# Nanobody mutations at the interface with a mycobacterial core-binding domain

The target is a core-binding (CB) domain-containing protein from Mycobacterium.

Target sequence: MSRISTIHITGPPTAFGAYSRAWVEQRPISGSTRAPYRRLLTEHILPTFAALSVSDISAEAVAIWHADTAPSTPVTRIHAYALLRSIMQDALDRNLIEFNPCARLRM

Starting nanobody, numbered sequentially along the chain: QVQLQESGGGLVQAGGSLRLSCAASGNISSKDARGWYRQAPGKEREFVAAIILRSYTIYADSVKGRFTISRDNAKNTVYLQMNSLKPEDTAVYYCASGSGDYWGQGTQVTVSS

Modelled complex:
């Protein structure tokens, strides 16, 4: 008999995974617009950031992630970055963070 | 889709050390972020540490220099080495996967003075 993570506990509201999924699902947009956001989030953003608190996503982490993301498909990289920036702007607007870590993407 | 199992908690004296483990099964990639959170009685769950992008580590300020996160991809396991433990580290420690939707049941760490 294994005790396993079959008992699912929703992560805290400020965990990026939960926050970003809620953001994508709650926007007043069409399903045809939402589906690409879900794919970008799932394929390019969540693997890196889901386990972080929204407040612990630093500009350094964003810069490293951006350099690694979709190296052969620049349009996808641009869209993934723009989506992350939009989610983090919402967190800034809600006073969960003090600055948008995507606003200063410099090397 | 992902199942997580924490272990390694216990009772330890201040200044001591513990190593927590989080074994994952299911469809998880070595590039997926893995992290640790903790929740003390009467407090909200807080971020402790994460490993992202295969090897980049991030720590909460309260644990920097004392805690080290690492991963063993062959075992699908991440570790949290906790050194120089303090009574304020007392909490239930939870691991999380890249999805952010799954948490283990938690493992209790109690640090006595």
């Amino acid at each position: 008999m294994s005790r396993i993570s079959t008992i699912h506990i929703t992560g805290p509201p400020t965990a990026f995974g939960a926050y970003s999924r809620a953001w994508v699902e709650q926007r007043p947009i069409s399903g045809s617009t939402r589906a690409p956001y879900r794919r970008l989030l799932t394929e390019h953003i969540l693997p890196t950031f889901a386990a972080l608190s929204v407040s612990d996503i630093s500009a350094e982490a964003v810069a490293i992630w951006h350099a690694d993301t979709a190296p052969s498909t620049p349009v996808t990289r641009i869209h993934a970055y723009a989506l992350l920036r939009s989610i983090m702007q919402d967190a800034l607007d809600r006073n969960l963070i003090e600055f948008n870590p995507c606003a200063r993407l410099r090397m | 889709q992902v199942q997580l199992q924490e272990s390694g908690g216990g009772l330890v004296q201040a200044g001591g050390s513990l190593r927590l483990s989080c074994a994952a099964s299911g469809n998880i990639s070595s590039k997926d972020a893995r992290g640790w959170y903790r929740q003390a009685p009467g407090k909200e769950r807080e971020f402790v540490a994460a490993i992202i992008l295969r090897s980049y580590t991030i720590y909460a300020d309260s644990v920097k220099g004392r805690f080290t996160i690492s991963r063993d991809n062959a075992k699908n396991t991440v570790y949290l080495q906790m050194n120089s433990l303090k009574p304020e580290d007392t909490a239930v420690y939870y691991c999380a996967s890249g999805s952010g939707d799954y948490w283990g049941q938690g493992t209790q760490v109690t640090v006595s003075s």

All structures and mutation effects described here are computed predictions, not experimental measurements.

## The CDR loops and the target surface around P47 and I64

Step 1 introduces K31L and S99N into the starting nanobody, which serves as the template. K31 in CDR1 forms a salt bridge with target D68, while S99 in CDR3 only grazes target G17, R21 and A50. The pair is expected to hurt severely. The variant cannot be placed reliably on the target, so the cause cannot be traced to either mutation.

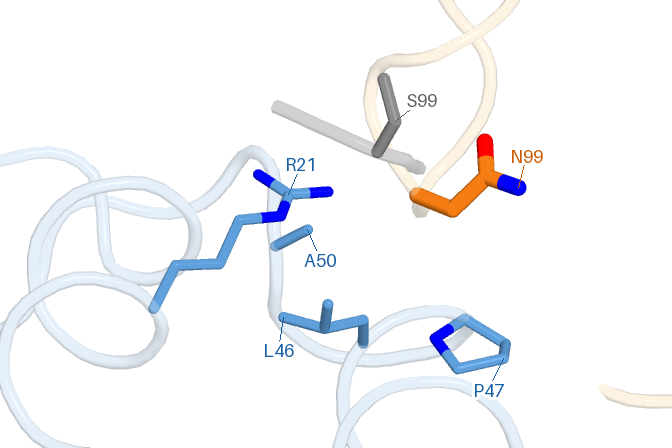
S99N is shown with the old side chain in gray, the new one in orange and target R21, L46, P47 and A50 in blue. In every panel, a dashed line is a polar contact in that particular model; the text goes by what most predictions agree on, which may be fewer bonds.

Step 2 combines L53G and G98L. L53 in CDR2 rests against target T48, I64 and W65, and G98 in CDR3 lightly touches target L46 and A50. These mutations are also expected to hurt badly, and no dependable binding mode emerges. Glycine may strip a hydrophobic contact, leucine may crowd CDR3, or both.

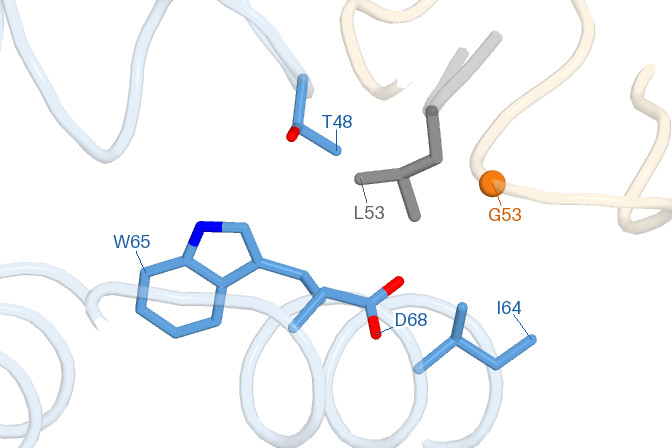
L53G is shown with target T48, I64, W65 and D68.

Step 3 makes S99D alone, at the serine near target G17, R21 and A50. The mutation is expected to hurt. D99 gains a salt bridge and a backbone hydrogen bond with target R21, but the nanobody shifts on the target. The rearrangement may cost more than the new charge pair returns.

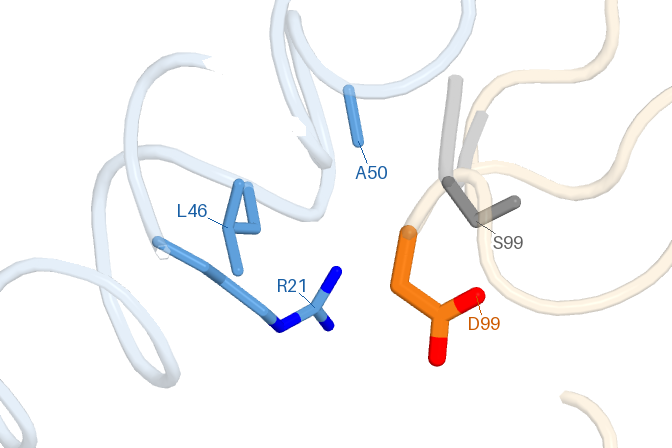
S99D appears beside target R21, L46 and A50.

Step 4 tests R34Y in CDR1, where the arginine makes only marginal contact with target A51. Tyrosine here is expected to hurt. The modelled complex becomes uncertain, which the loss of so small a contact does not explain.

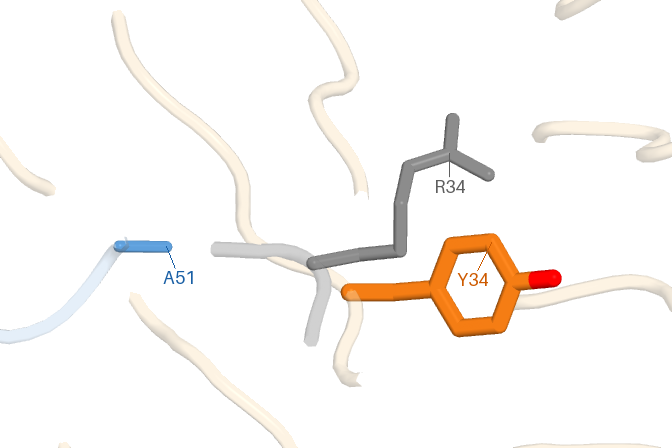
R34Y is shown next to target A51.

Step 5 pairs Y56K with G98K. Y56 in CDR2 hydrogen bonds to target E60 and lies against E60, A61 and I64, while G98 brushes target L46 and A50. The two lysines are expected to hurt greatly, leaving no reliable pose. Lysine could in principle pair with target E60, but it probably replaces the ring's broad packing surface poorly. Its effect cannot be separated from that of G98K.

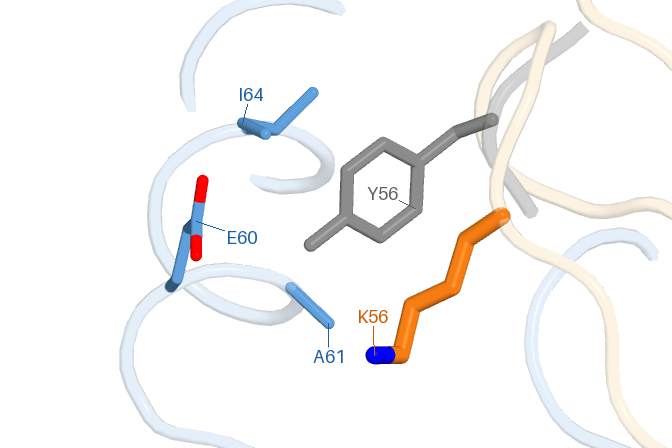
Y56K is shown with target E60, A61 and I64.

Step 6 returns to the arginine at the edge of target A51 with R34P. Proline is expected to hurt severely, and the binding geometry is again unresolved. Since tyrosine is also unfavorable, R34 may support the nanobody's local structure. Proline would additionally remove a backbone hydrogen bond donor.

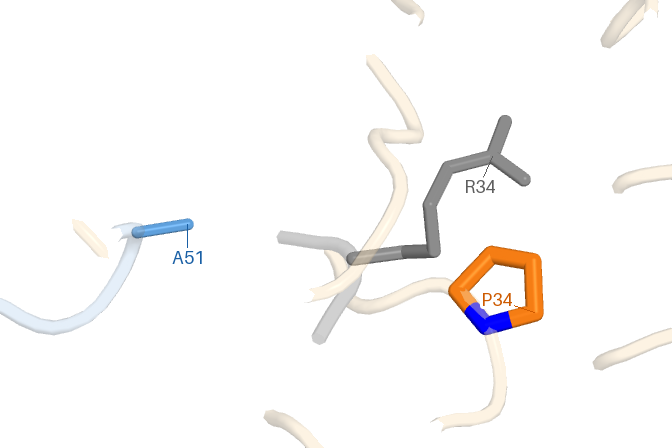
R34P appears next to target A51.

Step 7 makes I58Y and G98D. I58 in CDR2 contacts target L52, and G98 sits just within reach of target L46 and A50. Together they are expected to hurt badly. No trustworthy complex results, though an oversized ring or a charge beside nonpolar residues could be responsible.

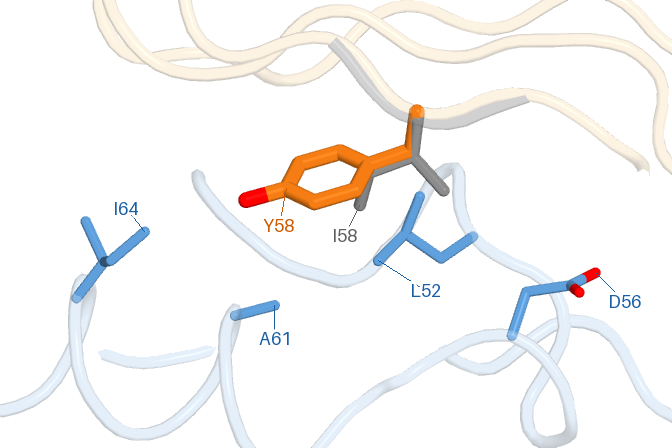
I58Y, laid onto the template's pose, is shown with target L52, D56, A61 and I64.

Step 8 isolates L53G, removing the side chain that meets target T48, I64 and W65. On its own, it is expected to hurt greatly, and the nanobody has no well-defined placement. L53G is thus enough to produce an effect like that of step 2, probably through lost contact surface or a more flexible CDR2.

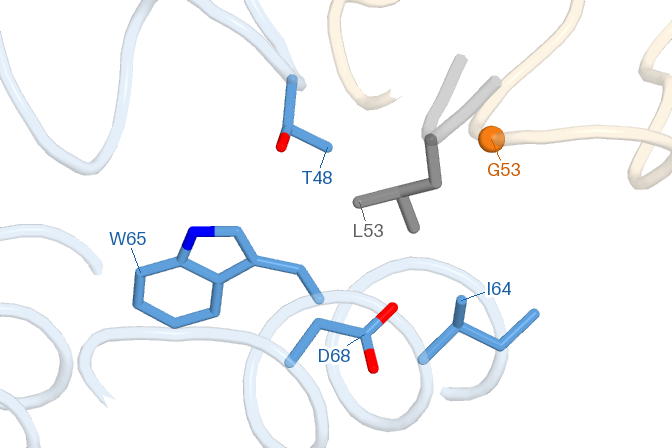
The single mutation L53G is shown with target T48, I64, W65 and D68.

## CDR1 at target P47 and the flanking loop contacts

Step 9 introduces A33G in CDR1. A33 shares a backbone hydrogen bond with target P47 and leans on target T48. The mutation is expected to help, and this variant becomes the template. G33 keeps the hydrogen bond but gives up the T48 contact. Binder D32 now packs against target P47, and binder K31 loses its salt bridge to target D68. Removing the methyl group may let the loop settle more comfortably around the target's proline.

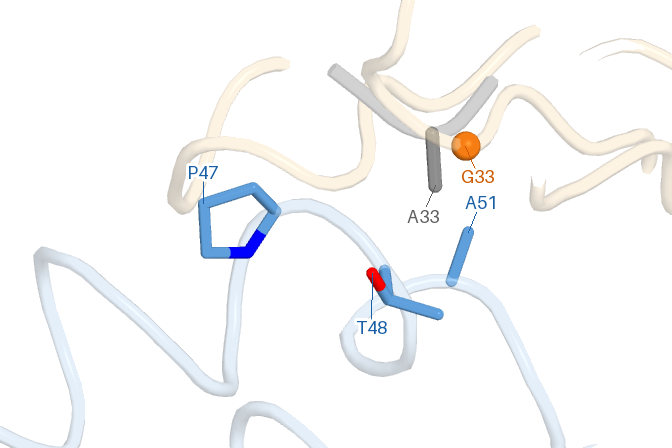
A33G is shown with target P47, T48 and A51.

Step 10 applies D32Y to the aspartate that now meets target P47. It is expected to make little difference and is not kept. Y32 contacts the same proline, while binder I58 loses a contact with target D56. Aromatic rings often pack well on proline, but no net benefit appears here.

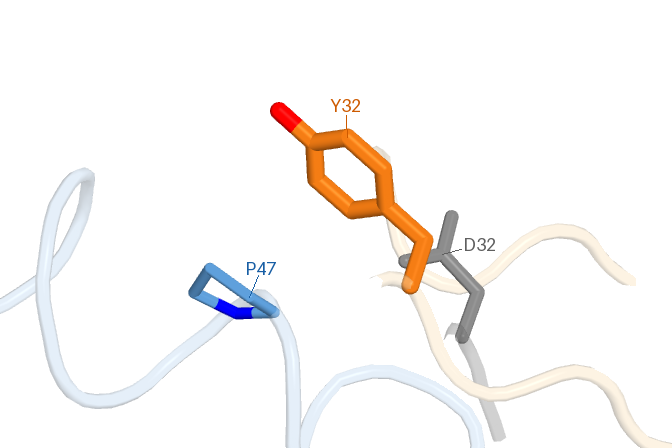
D32Y appears beside target P47.

Step 11 combines I52V and D101Q. I52 in CDR2 lies against target T48 and L52, and D101 in CDR3 forms a salt bridge with target R21. The combination is expected to hurt severely. V52 keeps both contacts, Q101 scarcely reaches R21, and binder G98 gains a backbone hydrogen bond with target A50. The smaller hydrophobic side chain and the lost charge pair are both possible causes.

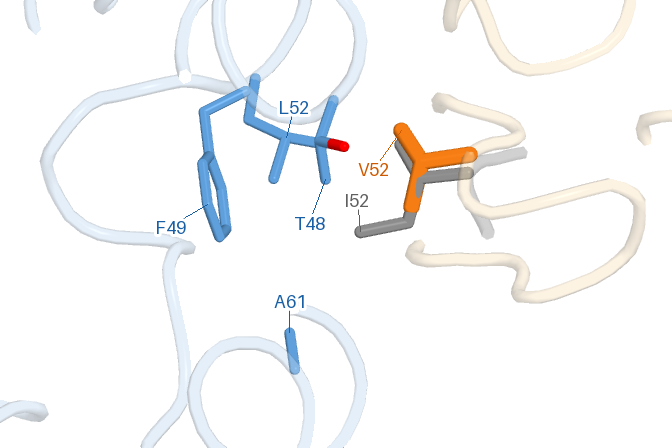
I52V is shown with target T48, F49, L52 and A61.

Step 12 makes D32N and Y56R. D32 touches target P47, while Y56 in this template hydrogen bonds to target S58 and E60 and packs against E60 and A61. These mutations are expected to hurt badly, with no reliable pose. As in step 5, a positive charge seems a poor substitute for the tyrosine, although neither step tests this alone.

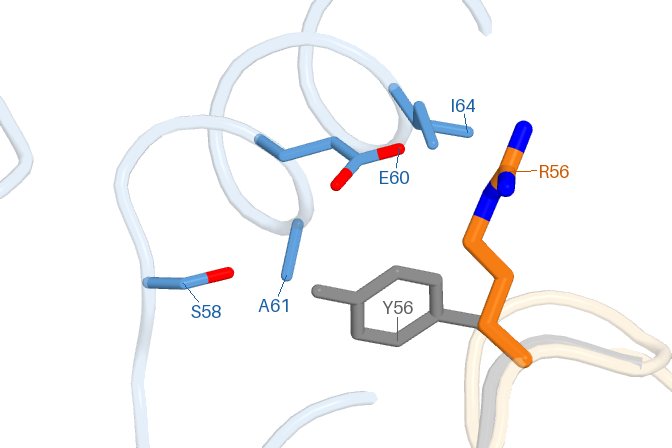
Y56R, laid onto the template's pose, is shown with target S58, E60, A61 and I64.

Step 13 tests D101Y, replacing the salt bridge partner of target R21. The expected effect is about neutral, so the template stands. Y101 packs against target G17 and R21, which may compensate for the missing charge. The salt bridge therefore appears replaceable, and its loss need not explain step 11.

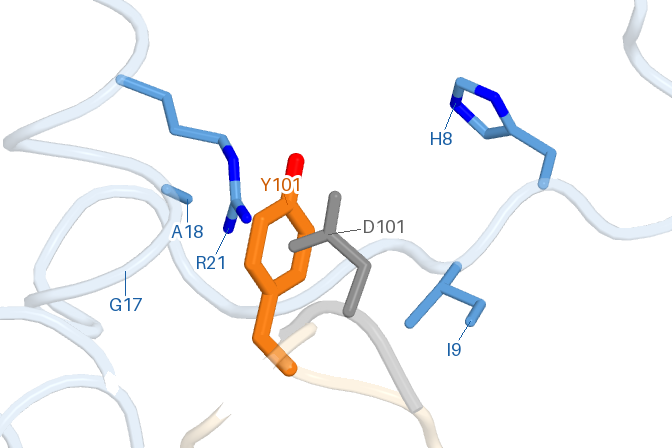
D101Y appears with target H8, I9, G17, A18 and R21.

## Loop contacts along target residues 47 to 68

Step 14 joins D32Y with L53Q. D32 rests on target P47, and L53 on target T48, I64 and W65. The pair is expected to help, and both mutations enter the template. Y32 stays on P47, while Q53 packs against T48 and hydrogen bonds to it. Binder R54 now contacts target I64 and forms a salt bridge with target D68, and binder I52 reaches target A61, though binder Y56 loses its hydrogen bond to target E60. Because D32Y alone is neutral, the gain likely comes from L53Q, possibly with support from Y32. Unlike glycine, glutamine retains bulk and offers a polar partner to the threonine.

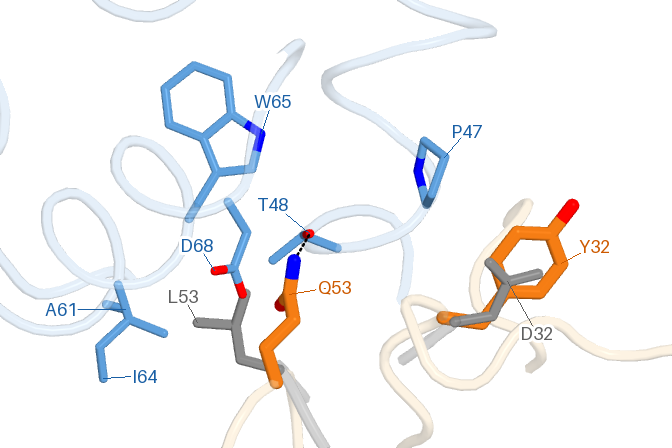
L53Q and D32Y are shown with target P47, T48, A61, I64, W65 and D68.

Step 15 introduces S99W, where the serine now has a backbone hydrogen bond to target R21. Tryptophan is expected neither to help nor to hurt, and it is not retained. W99 keeps the same bond, suggesting that the large ring adds little.

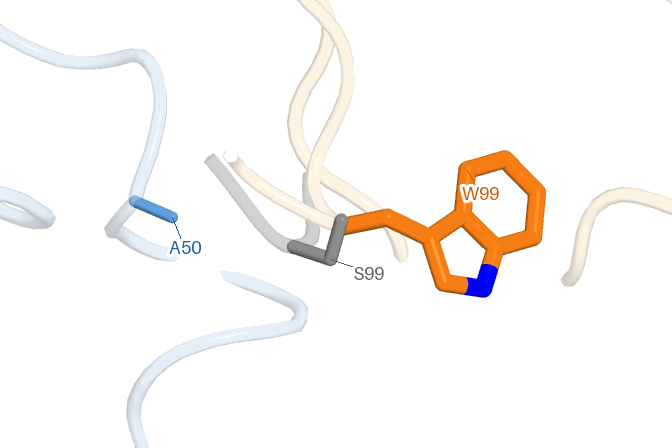
S99W is shown near target A50.

Step 16 makes Y32K and I52L. Y32 lies against target P47, and I52 against target T48, L52 and A61. This combination is expected to hurt. K32 keeps the proline contact and adds a backbone hydrogen bond to it, but the new leucine misses target A61. Binder R54 and I58 also lose their packing against target I64 and D56, respectively. Leucine's different branching may loosen CDR2, although Y32K could contribute.

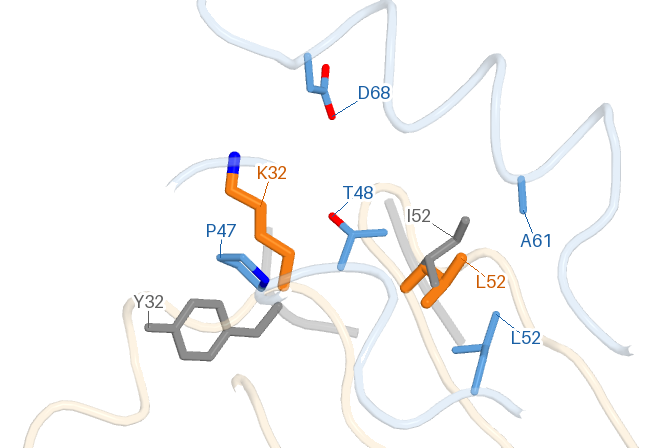
I52L and Y32K appear with target P47, T48, L52, A61 and D68.

Step 17 tests G98T, at a glycine that only skims target L46, P47, A50 and A51. Threonine is expected to help and joins the template. The pose shifts, with T98 hydrogen bonding to the backbone of target P47 and T48 and pairing its own backbone with that of target A50 and A51. Binder K31 gains hydrogen bonds with target E43 and T48 and packs against P47. In exchange, binder G33 loses its bond to target P47, and framework Y37 loses its contacts with target P12 and S53. A small hydroxyl-bearing side chain seems to suit this exposed backbone. Leucine, lysine and aspartate may fit less well, but each appears only alongside another mutation.

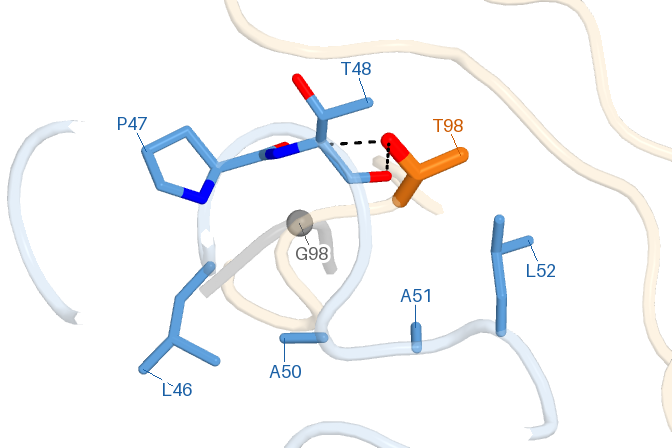
G98T is shown with target L46, P47, T48, A50, A51 and L52.

## The interface as a whole

The best design carries D32Y, A33G, L53Q and G98T. It is predicted to be far better than the starting nanobody, and its interface is modelled with confidence.

Final sequence: QVQLQESGGGLVQAGGSLRLSCAASGNISSKYGRGWYRQAPGKEREFVAAIIQRSYTIYADSVKGRFTISRDNAKNTVYLQMNSLKPEDTAVYYCASTSGDYWGQGTQVTVSS

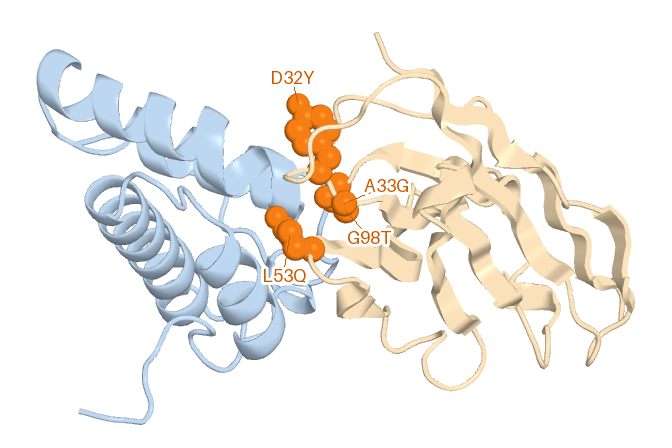
The final complex shows the target in pale blue and the nanobody in pale orange, with side chains that differ from the start as orange spheres.

The predictions favor a binder that hydrogen bonds along target P47 to A51. Threonine at binder position 98 and glutamine at 53 suit this stretch, supported by K31, the S99 backbone and framework Y37. Glycine is preferred to alanine at 33, while position 32 accepts either aspartate or tyrosine against target P47.

Beside this polar core, the models favor well-fitted packing: binder I52 on target T48 and A61, framework F47 on target L52 and D56, and the ring of binder Y56 across target E60, A61 and I64. Binder R54 supplies a positive charge for target D68.

The predictions disfavor glycine at binder position 53, tyrosine or proline at 34, and aspartate at 99 despite its added salt bridge. Evidence from paired mutations also argues, less firmly, against replacing I52, putting a positive charge at 56, or placing a large or charged side chain at 98.